Engineer: Which surface does this minibinder cover on its target, a bacterial YbhB/YbcL family Raf kinase inhibitor-like protein?

Target: MYVTSKGIKEDGYYEDKYGFKGSAENNYSVPFEIHDAPEGTVSFVVFLEDRDAVPPTGFSWIHWTIANLKRTEVKENESRKATDFVEGVNSDCSKLVGKSREEATGFTGFAPPDAPHEYELRVYALDTELDLEPGFYLNELFKAMRGHVIGHSTLYGKYSNK

Starting binder: GDDELDEQAKEVEEDMKSKYMQDLETAREAKALYDQKLAQYRALKAAGDPQADTVKRQVQFLYVVLKVKNRELGIKAKRAAAQ

Analyst: Mostly loops. The binder's fourth helix lies across target F20, P56, W61 and P113, with salt bridges to E25, K99 and D114. All structures and binding effects here are computed predictions, not experimental measurements.

Engineer: Each trial starts from the best design so far, the parent. What about the swap Q60L, where the fourth helix meets target P113 and D114?

Analyst: It is predicted to bind far more weakly, with no reliable placement. Leucine may suit the acidic D114 less well than polar glutamine does.

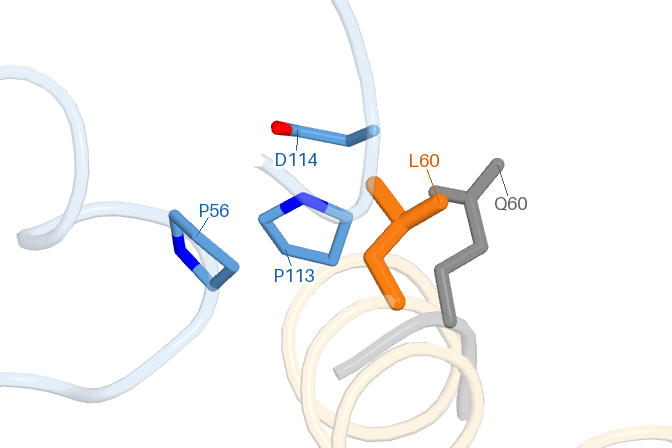
Q60L overlaid on the parent's pose, with the old side chain gray, the new one orange, and target P56, P113 and D114 blue. Only one of the repeated predictions is pictured each time, with dashes for its possible hydrogen bonds; a bond that most other predictions lack is treated as absent in the text.

Engineer: And T26S? That third-helix threonine grazes target V97 and G98.

Analyst: The modelled interface deteriorates sharply, and the pose becomes uncertain. Such light contacts don't explain the loss.

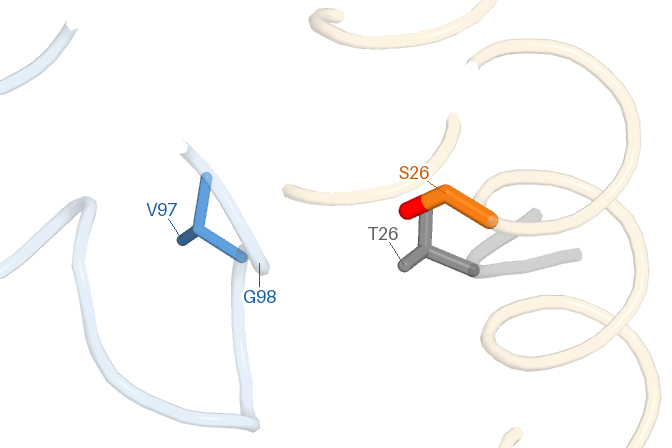
T26S beside target V97 and G98.

Engineer: Take L62A, R71K, I75F and R79S. L62 has no steady contact, R71 hydrogen-bonds to the target backbone at F20 and S23, I75 touches target A24 and E25, and R79 pairs with that glutamate.

Analyst: Predicted binding is much weaker, without a dependable pose. Losing the arginines' bonds could matter, but no swap is isolated.

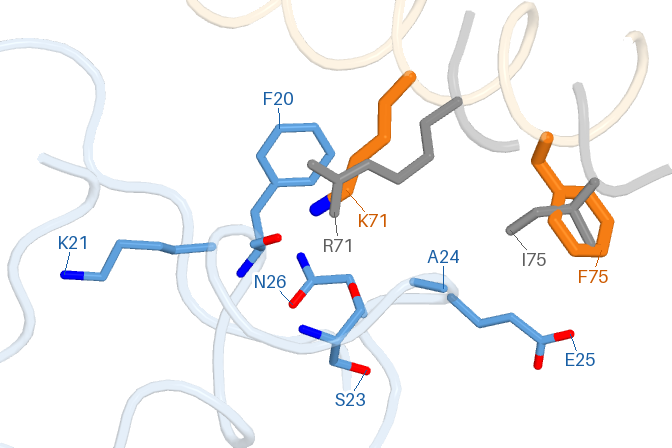
R71K and I75F on the parent's pose, near target F20, S23, A24 and E25.

Engineer: What of L33A, Q60L, V64I and R79K? L33 lacks steady contact, Q60 and V64 meet target P113, and R79 pairs with target E25.

Analyst: The modelled interface deteriorates badly, leaving placement unresolved. Lysine keeps the charge, so altered shape or reach may be responsible.

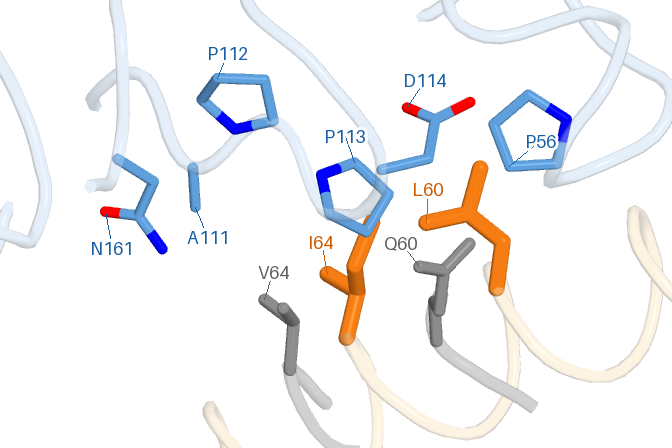
V64I and Q60L on the parent's pose, near target P113 and D114.

Engineer: How does K67I fare? The lysine rests against target F20.

Analyst: This variant is predicted to bind much more weakly. Isoleucine can suit an aromatic neighbour, and no trustworthy pose emerges to explain the drop.

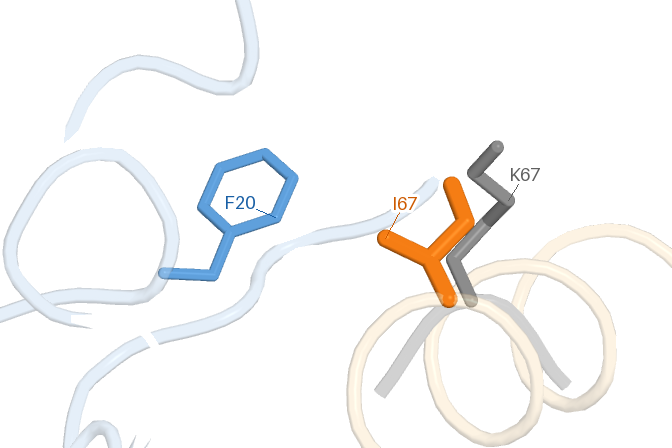
K67I beside target F20.

Engineer: Consider V64T, V68N, N70F and I75L. The valines touch target P113 and F20 respectively, N70 has no stable partner, and I75 meets target A24 and E25.

Analyst: Together they make the modelled interface deteriorate severely, with no settled pose. Putting polar groups against nonpolar rings is a plausible cause.

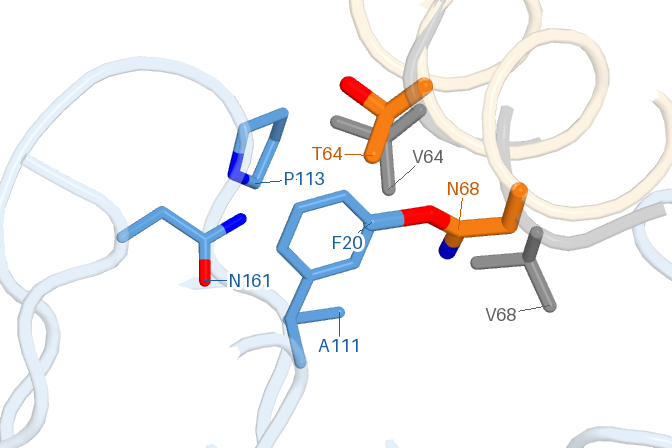
V64T and V68N near target F20 and P113.

Engineer: What about V68M alone, replacing that valine against target F20?

Analyst: It is predicted to bind more tightly and becomes the parent. Methionine still touches F20, and its longer, flexible, nonpolar chain probably fits the ring better.

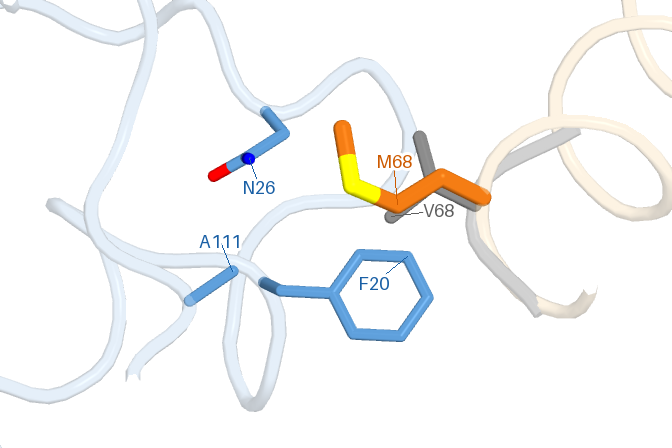
V68M with target F20, N26 and A111.

Engineer: Next come E4T, A30E, E72D and R79Y. A30 brushes target L96, while E4, E72 and R79 form salt bridges with target K162, K99 and E25.

Analyst: Predicted binding weakens greatly, and placement is unclear. Removing two bridging charges and shortening a third side chain may cost too much together.

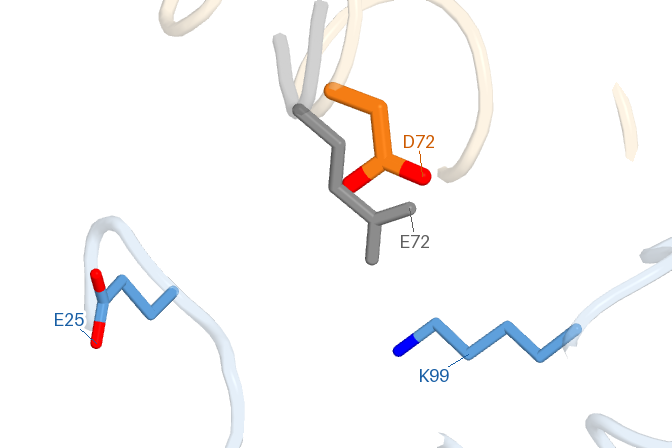
E72D on the parent's pose, with target E25 and K99.

Engineer: And E4R, K67L, R71F and R79Y? E4 and R79 pair with target K162 and E25, while K67 and R71 lie against target F20.

Analyst: The modelled interface deteriorates steeply, giving no credible pose. Arginine might repel target K162, and phenylalanine cannot reproduce R71's side-chain hydrogen bonds.

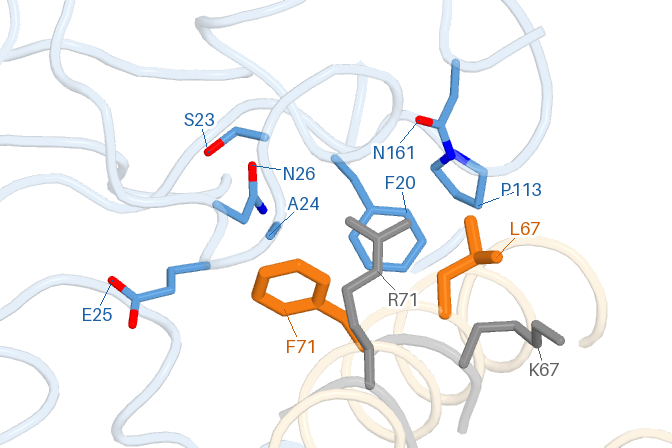
R71F and K67L on the parent's pose, near target F20, S23 and A24.

Engineer: What does T54Q do, at a fourth-helix position without lasting target contact?

Analyst: Predicted binding is about unchanged, so the parent stays. Glutamine finds no steady partner either, which probably explains it.

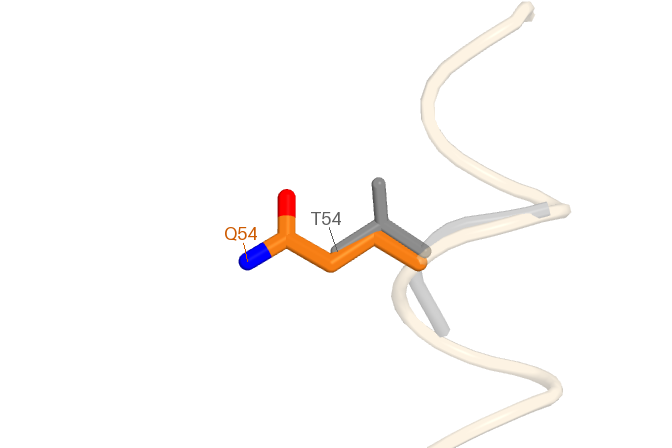
T54Q, with no target residue close enough to draw.

Engineer: How about T26S on this parent, where the threonine skims target K95, L96 and G98?

Analyst: It is predicted to bind far more weakly. Serine only grazes target V97, and binder F61 loses contact with target P56. Threonine's methyl group may help seat the helices.

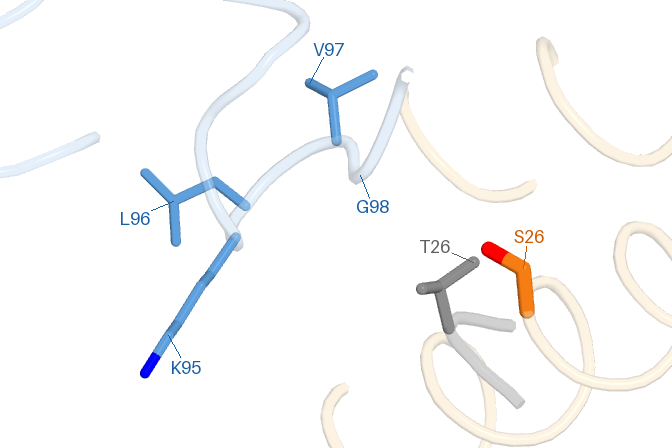
T26S with target K95, L96, V97 and G98.

Engineer: Suppose T26W, E29S, K67I and R71F come together. T26 and E29 lightly touch the target's K95 loop, and K67 and R71 contact target F20.

Analyst: The modelled interface deteriorates greatly, with no clear placement. Tryptophan's bulk or the loss of R71's hydrogen bonds could contribute.

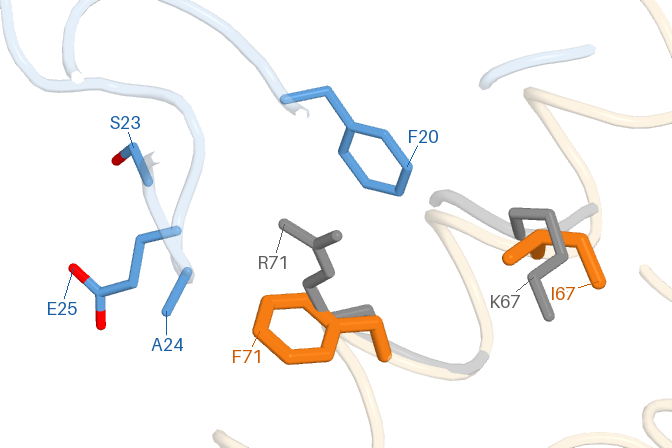
R71F and K67I on the parent's pose, near target F20, S23 and A24.

Engineer: And E29K, K69A, R71K and R79I? E29 brushes target K95, K69 bonds to the target backbone at L96 and V97, R71 does so at F20 and S23, and R79 pairs with target E25.

Analyst: Much weaker binding is predicted, and the pose is unreliable. Disturbing several polar anchors at once is a likely reason.

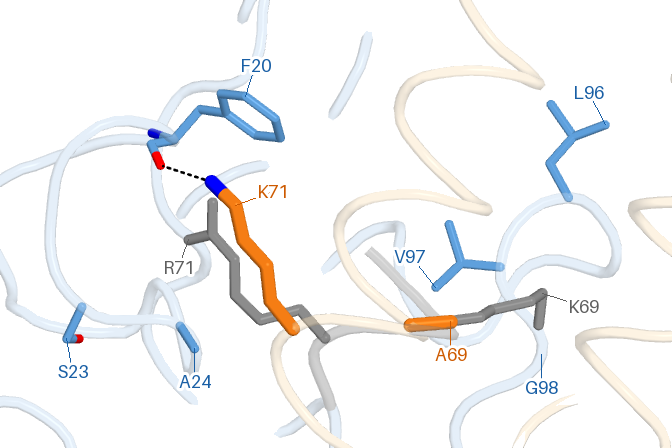
R71K and K69A with target F20, S23, L96 and V97.

Engineer: What about Q60L on this parent? The glutamine still meets target P113 and D114.

Analyst: It is predicted to bind more weakly. Leucine keeps both contacts, but apparently offers no advantage alone beside the aspartate.

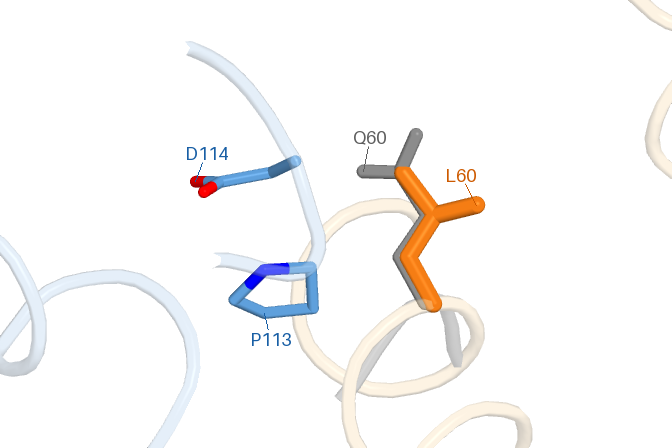
Q60L beside target P113 and D114.

Engineer: Now take L24D, T54Q, Q60L and K67I. Loop residue L24 and T54 lack steady contacts, Q60 meets target P113 and D114, and K67 meets target F20.

Analyst: The modelled interface improves, and all four swaps carry forward. L60 and I67 keep those contacts, while D24 and Q54 gain none. M68 now reaches target N26, though R71's bond to target S23 and E72's bridge to target K99 disappear. Q60L and K67I each hurt alone on earlier backgrounds, so their effect seems to depend on context. No single swap can take the credit.

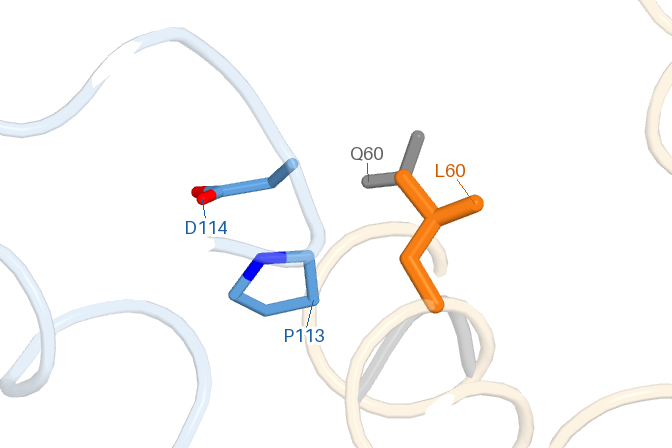
Q60L with target P113 and D114.

Engineer: What of Q58E, L60S, K69H and K76I? Q58 grazes target P56, L60 meets target P113 and D114, K69 bonds to target V97's backbone, and K76 pairs with target E103.

Analyst: This variant is predicted to bind far more weakly. E58 and S60 keep their positions' contacts, but H69 merely brushes V97 and I76 has no steady partner. Losing the lysines' interactions is a likely cause.

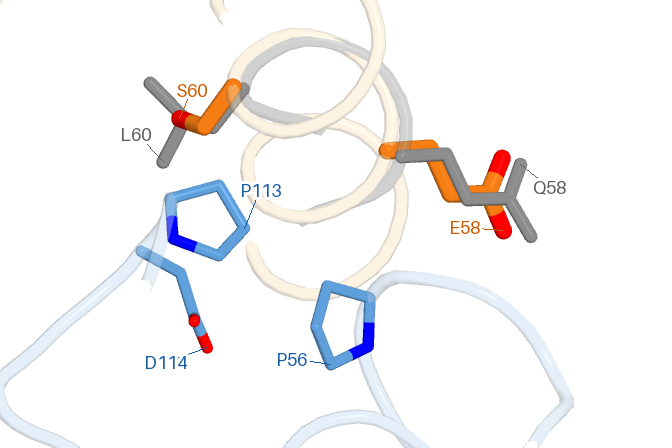
L60S and Q58E with target P56, P113 and D114.

Engineer: Which design is best overall?

Analyst: The one carrying L24D, T54Q, Q60L, K67I and V68M. It has a confidently modelled interface and is predicted to bind far more tightly than the start.

Final binder: GDDELDEQAKEVEEDMKSKYMQDDETAREAKALYDQKLAQYRALKAAGDPQADQVKRQVLFLYVVLIMKNRELGIKAKRAAAQ

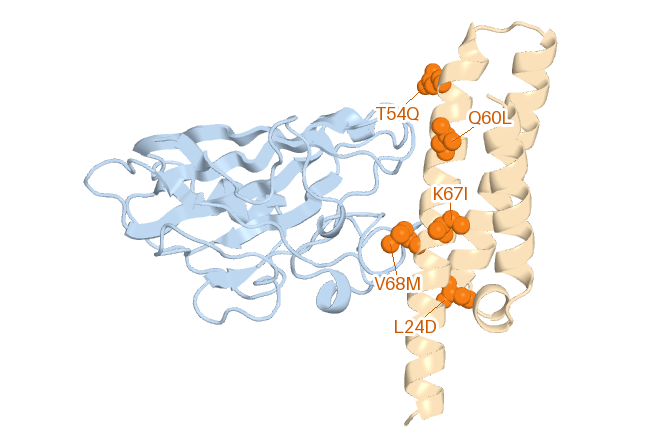
The final complex, with the target pale blue, the binder pale orange and the changed side chains as orange spheres.

Engineer: So what does this target want from a binder?

Analyst: The predictions favor a helix with a nonpolar middle: F61 against target P56, T57, W61 and P113, and V64, I67 and M68 around target F20. Methionine at 68 has the clearest individual support, whereas L60 and I67 are favored only within a combination.

Around that middle, they favor charged side chains. Binder R57, K76, R79 and E4 pair with target D114, E103, E25 and K162, while K69 and R71 hydrogen-bond to the target backbone. Their value is inferred from contacts and, for some, grouped swaps. The predictions argue against replacing several of these anchors together, making the middle polar, or trimming binder T26 to serine, however light its contact looks.